User: The target is a saposin B-type domain-containing protein from Cuerna arida, and the binder is an 83-residue minibinder.

Target: MASWTFFVGILLIVSAQRWAEADNLVNLSQEILKKLKTLDAEIANGLGDEKCKSGVKTHADWLKKEVDVCLKAKRAEIRSACEQELAKYPAMIDNFVDTLQRGCRGY

Starting binder: SSSSSEEESEEKLAKLYFLEMLETMQKDNDSSLKKLKELLKSVDDEDDSKAFAEFIEAREKREELYKEQKEEILSSLSDSDDD

Where do they meet?

Reply: The binder's two helices lie across a mostly helical target surface that includes His59, Trp62, Glu66, Ile78 and Phe96. All structures and effects on binding here are computed, and none has been tested experimentally. Each variant is compared with the template, the best design so far.

User: What happens with binder phenylalanine 18 to tyrosine and arginine 59 to methionine?

Reply: The pair is predicted to be helpful and becomes the template. Tyr18 keeps the target's Thr99 but leaves Gly55 and Val56. Met59 gives up a salt bridge to target Glu66 and a hydrogen bond to Tyr89, while binder Phe55 gains packing on target Glu85. Neither substitution can be credited alone.

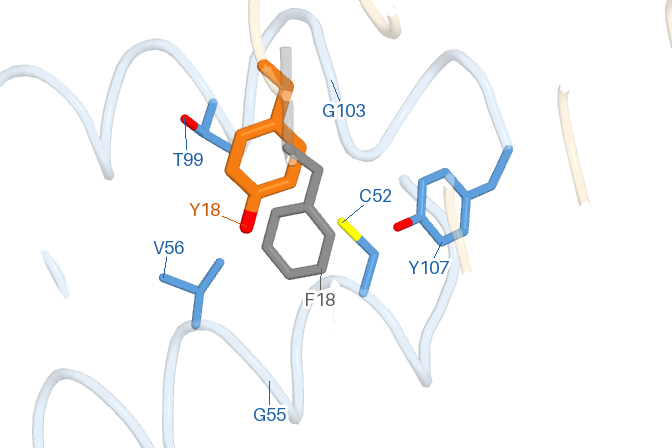
Phenylalanine 18 to tyrosine near Val56 and Thr99, with the old side chain gray, the new orange and target residues blue. Only one of the repeated predictions is pictured each time, with dashes for its possible hydrogen bonds; the text follows the consensus of the predictions, so the two can differ.

User: And aspartate 28 to glutamate with tyrosine 66 to methionine?

Reply: They are predicted to be neutral, so the template stays. The longer acid still pairs with the target's Lys88, and methionine packs on its His59 as tyrosine does.

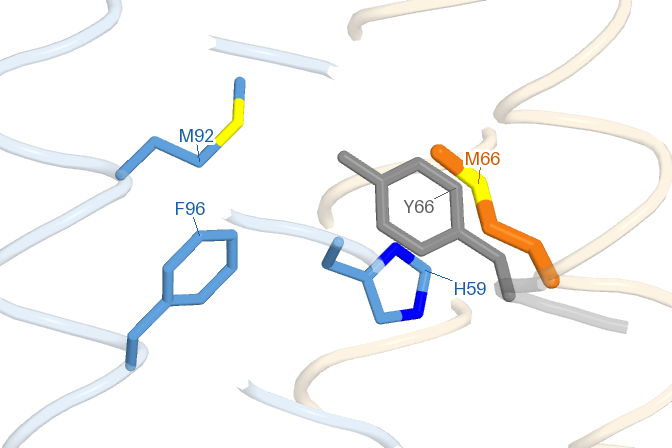
Tyrosine 66 to methionine near target His59, Met92 and Phe96.

User: What about leucine 65 to serine, in the second helix?

Reply: This is a far better predicted binder and the new template. Leucine packs against the target's Thr58 and Trp62. Serine keeps Thr58 and hydrogen-bonds to target His59, as binder Tyr18 now also does. A small hydroxyl side chain probably suits the histidine's polar ring and leaves room for a second partner.

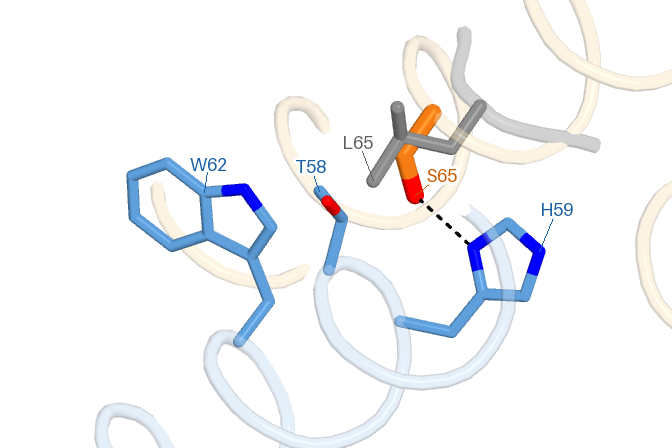
Leucine 65 to serine near target Thr58, His59 and Trp62.

User: Phenylalanine 55 to methionine with lysine 61 to arginine?

Reply: That variant is markedly inferior by the score. Arg61 still rests on the target's Trp62, but Met55 loses target Cys82, Glu85 and Leu86 while picking up Val69. A flexible chain may fill this patch less well than a ring, though the substitutions are not separated.

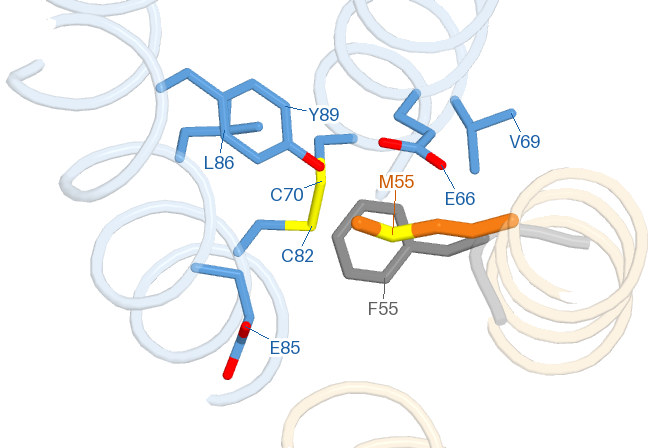
Phenylalanine 55 to methionine near target Glu66, Cys70, Cys82 and Glu85.

User: How about phenylalanine 52 to valine and tyrosine 66 to phenylalanine?

Reply: Together they are computed to be strongly unfavorable. The shorter Val52 retains the target's Ile78 but not Ala81, and Phe66 stays against target His59. Binder Tyr18 loses its hydrogen bond to that histidine, and binder Asp28 its salt bridge. Either substitution could be responsible.

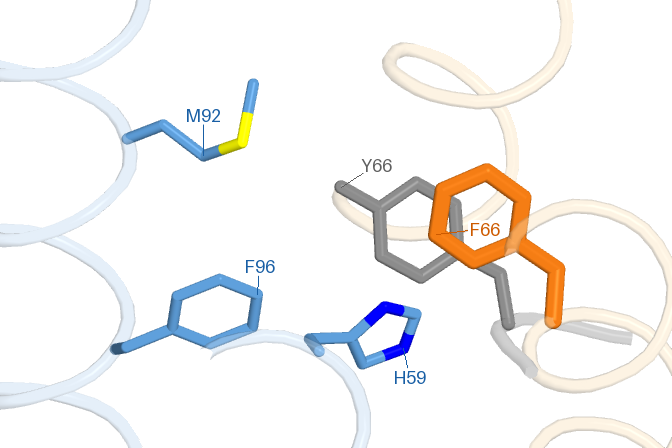
Tyrosine 66 to phenylalanine near target His59, Met92 and Phe96.

User: Serine 49 to alanine?

Reply: It is predicted to be harmless, without displacing the template. Neither side chain makes lasting contact with the target.

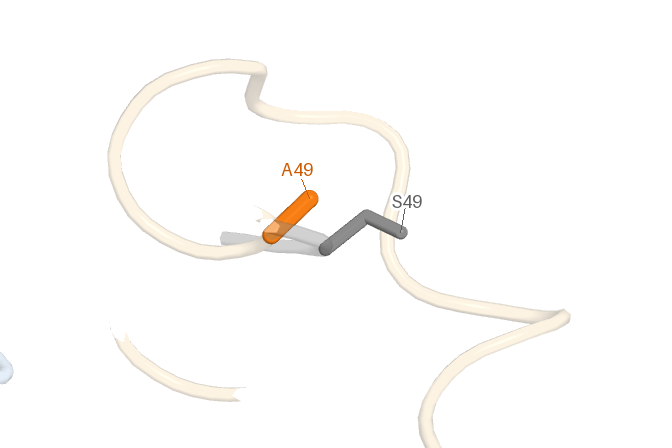
Serine 49 to alanine, with no target residue near enough to draw.

User: And glutamate 72 to aspartate?

Reply: The score is essentially level, and the template stands. Aspartate forms a salt bridge with the target's Lys51, which glutamate only grazes. Competition from water may leave such a pair worth little.

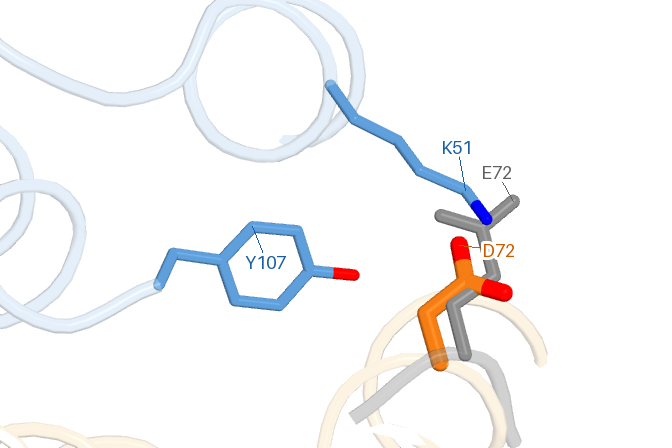
Glutamate 72 to aspartate near target Lys51 and Tyr107.

User: What of methionine 59 to arginine with lysine 61 to leucine?

Reply: The result is a much poorer predicted binder. Arg59 makes salt bridges to the target's Glu66 and Glu85 and a hydrogen bond to Tyr89. However, Leu61 nearly loses target Trp62, and binder Tyr18 no longer bonds to target His59. Added charge pairs evidently do not guarantee a better prediction.

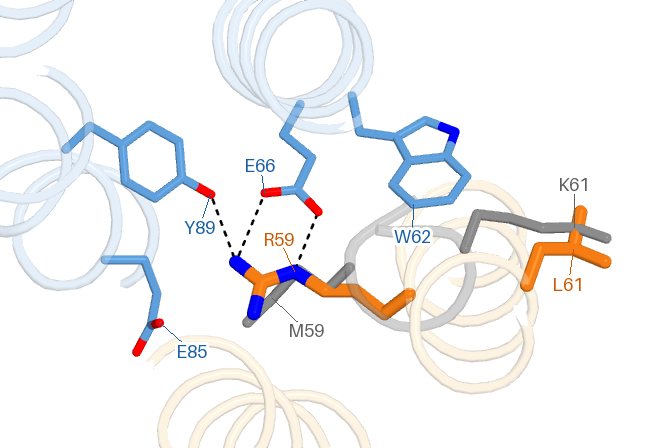
Methionine 59 to arginine and lysine 61 to leucine near target Trp62, Glu66, Glu85 and Tyr89.

User: Glutamate 10 to lysine with aspartate 48 to asparagine?

Reply: Their combined effect is predicted to be neutral, so neither is kept. Lys10 gains contact with the target's Tyr107. The uncharged Asn48 still lies against target Arg75 and Ile78, but without the salt bridge to Arg75.

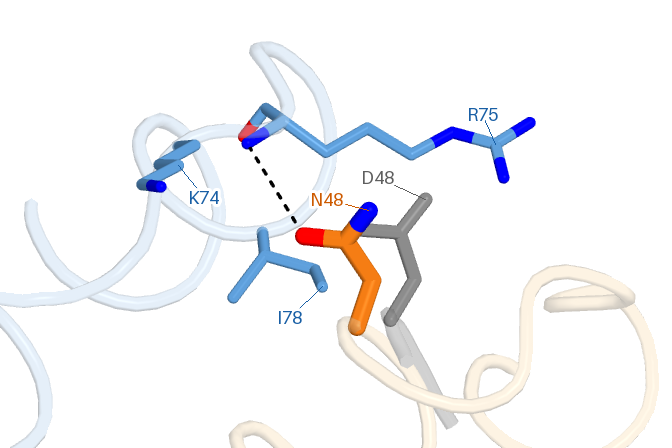
Aspartate 48 to asparagine near target Lys74, Arg75 and Ile78.

User: Tyrosine 18 to histidine and tyrosine 66 to lysine?

Reply: These are predicted to be highly deleterious. His18 hydrogen-bonds to the target's Tyr107 instead of His59. Lys66 still touches His59, but binder Ser65 loses its bond there too. Disruption around that histidine is a plausible cause.

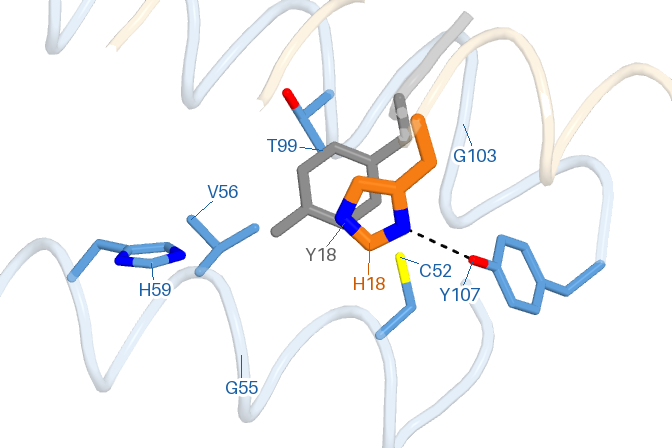
Tyrosine 18 to histidine near target His59, Thr99 and Tyr107.

User: What comes of serine 32 to aspartate with phenylalanine 55 to histidine?

Reply: The variant is far inferior by the score, and its placement is too uncertain to assign contacts. In the template, Ser32 hydrogen-bonds to the target's Glu85 and Lys88. Aspartate might repel Glu85, and histidine may be too polar for the patch Phe55 covers.

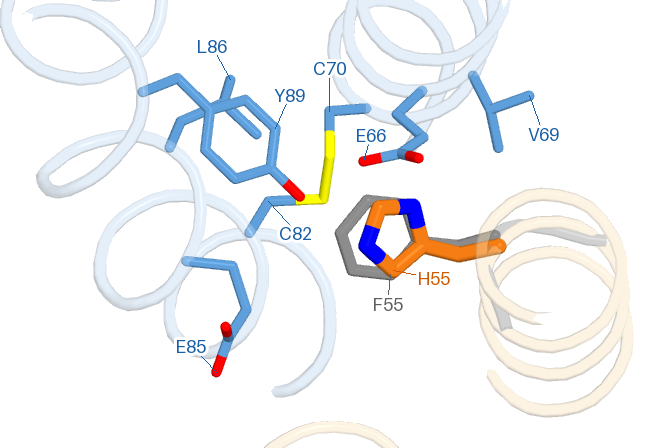
Phenylalanine 55 to histidine, overlaid on the template's pose, near target Cys70, Cys82 and Leu86.

User: Alanine 14 to glycine, in the first helix?

Reply: It is computed to be neither favorable nor unfavorable, and is not kept. Both residues merely brush the target's Arg102 and Gly103, so the methyl group seems to contribute little.

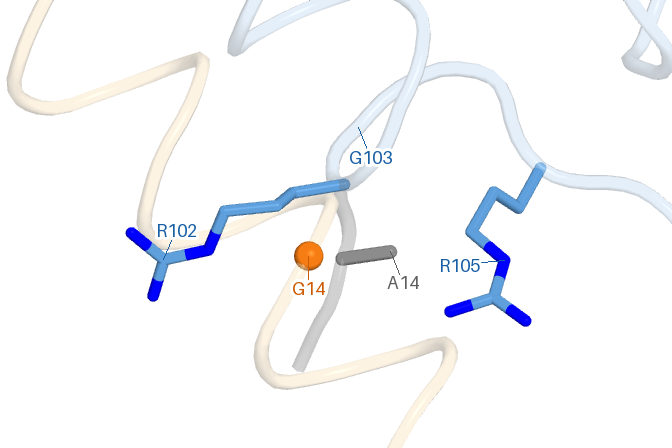
Alanine 14 to glycine near target Arg102, Gly103 and Arg105.

User: Arginine 62 to tyrosine?

Reply: This is predicted to be very harmful, and no reliable binding arrangement emerges. Arginine lies against the target's Trp62 and Leu63, pairs with Glu66 and hydrogen-bonds to Tyr89. A rigid, neutral ring presumably cannot supply that mix of reach and charge.

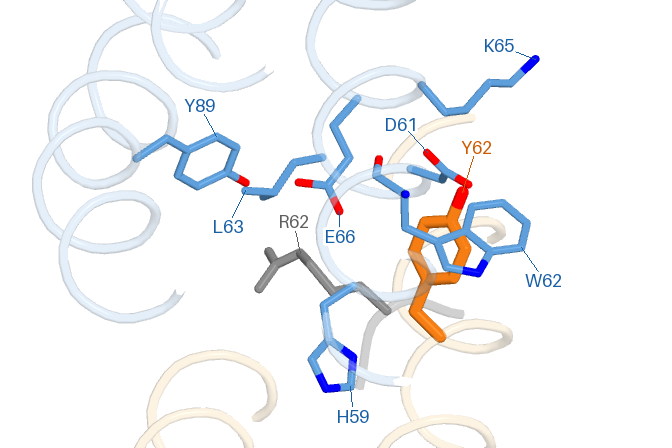
Arginine 62 to tyrosine, overlaid on the template's pose, near target Trp62, Leu63, Glu66 and Tyr89.

User: Alanine 14 to leucine with lysine 15 to glycine?

Reply: The pair is predicted to be beneficial and becomes the template. Leu14 packs on the target's Arg102 and Gly103, which alanine hardly reaches. Gly15 skims target Arg105 and Tyr107, where lysine has no stable contact. Added nonpolar bulk, removal of a positive charge near arginines, or both may help.

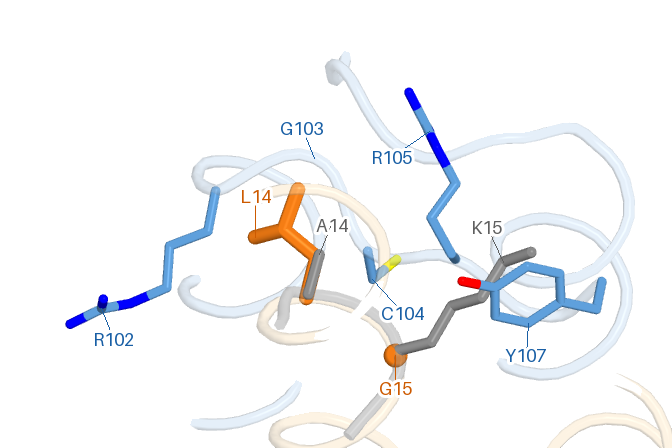
Alanine 14 to leucine and lysine 15 to glycine near target Arg102, Gly103, Arg105 and Tyr107.

User: Methionine 21 to histidine and phenylalanine 52 to methionine?

Reply: They are predicted to be harmless, leaving the template unchanged. His21 keeps the target's Asn95 and Phe96 but not Thr99. Met52 holds target Ile78 without Ala81, so losing Ala81 need not be costly.

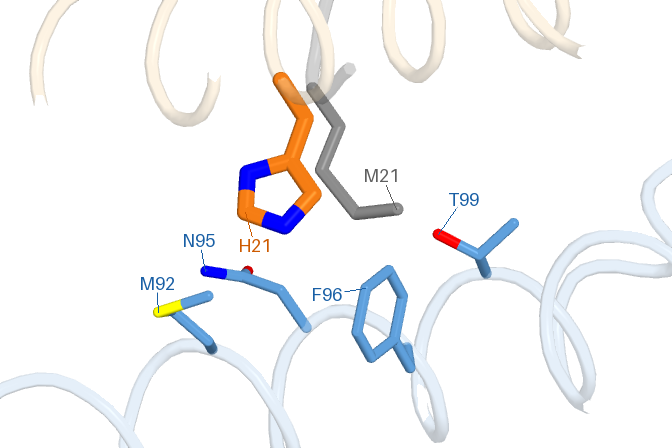
Methionine 21 to histidine near target Asn95, Phe96 and Thr99.

User: Phenylalanine 55 to leucine with glutamate 72 to aspartate?

Reply: This combination is computed to be strongly unfavorable. Leu55 keeps the target's Glu66 and Cys70 but misses Cys82 and Glu85. Asp72 again pairs with target Lys51. Since it is neutral alone in the earlier template, losing the ring is the likelier cause.

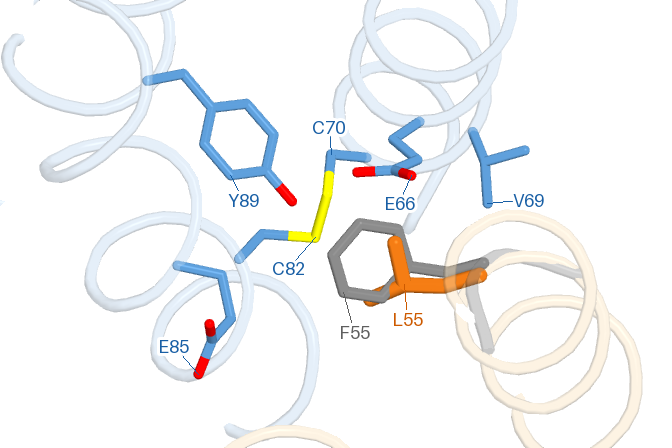
Phenylalanine 55 to leucine near target Glu66, Cys70, Cys82 and Glu85.

User: And phenylalanine 52 to isoleucine with lysine 61 to phenylalanine?

Reply: It is a far poorer predicted binder. Ile52 keeps the target's Ile78 without Ala81, Phe61 stays on target Trp62, and binder Gln69 loses target His59. Isoleucine, like valine, branches near the backbone and may suit this helix poorly, but the contacts do not settle the cause.

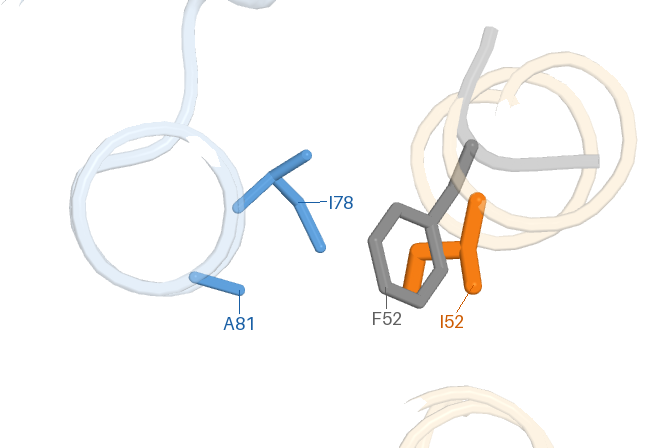
Phenylalanine 52 to isoleucine near target Ile78 and Ala81.

User: Which design is best overall?

Reply: The template carrying Leu14, Gly15, Tyr18, Met59 and Ser65 is far superior to the start by the score, with a confidently modeled interface.

Final binder: SSSSSEEESEEKLLGLYYLEMLETMQKDNDSSLKKLKELLKSVDDEDDSKAFAEFIEAMEKREESYKEQKEEILSSLSDSDDD

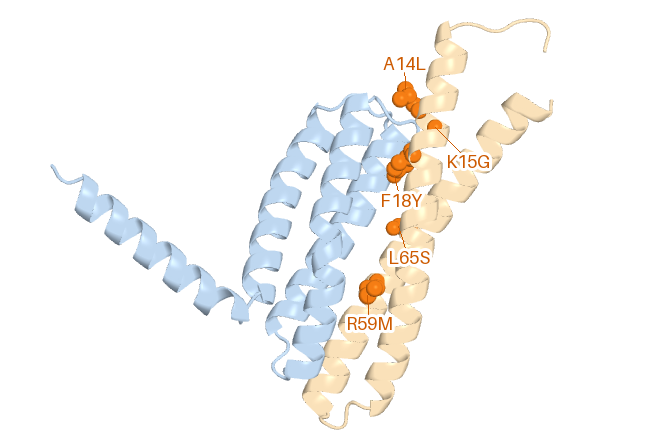
The final complex, with the target pale blue, the binder pale orange and side chains that differ from the start as orange spheres.

User: What does this target want from a binder?

Reply: The predictions favor hydrogen-bonding partners around its His59: a small serine at binder position 65, supported by Tyr18 and Gln69. They favor arginine at binder position 62, spanning target Trp62, Glu66 and Tyr89, and phenylalanine at 55, reaching from target Cys70 to Cys82. Binder Leu14, Gly15, Tyr18 and Met59 are favored too, though each enters as part of a pair.

They argue against tyrosine at binder position 62. More tentatively, since those substitutions come paired, they argue against replacing Phe55 or Lys61, or placing valine or isoleucine at 52. Extra salt bridges bring no consistent predicted gain, while close packing and intact hydrogen bonds to the target's His59 appear to matter more.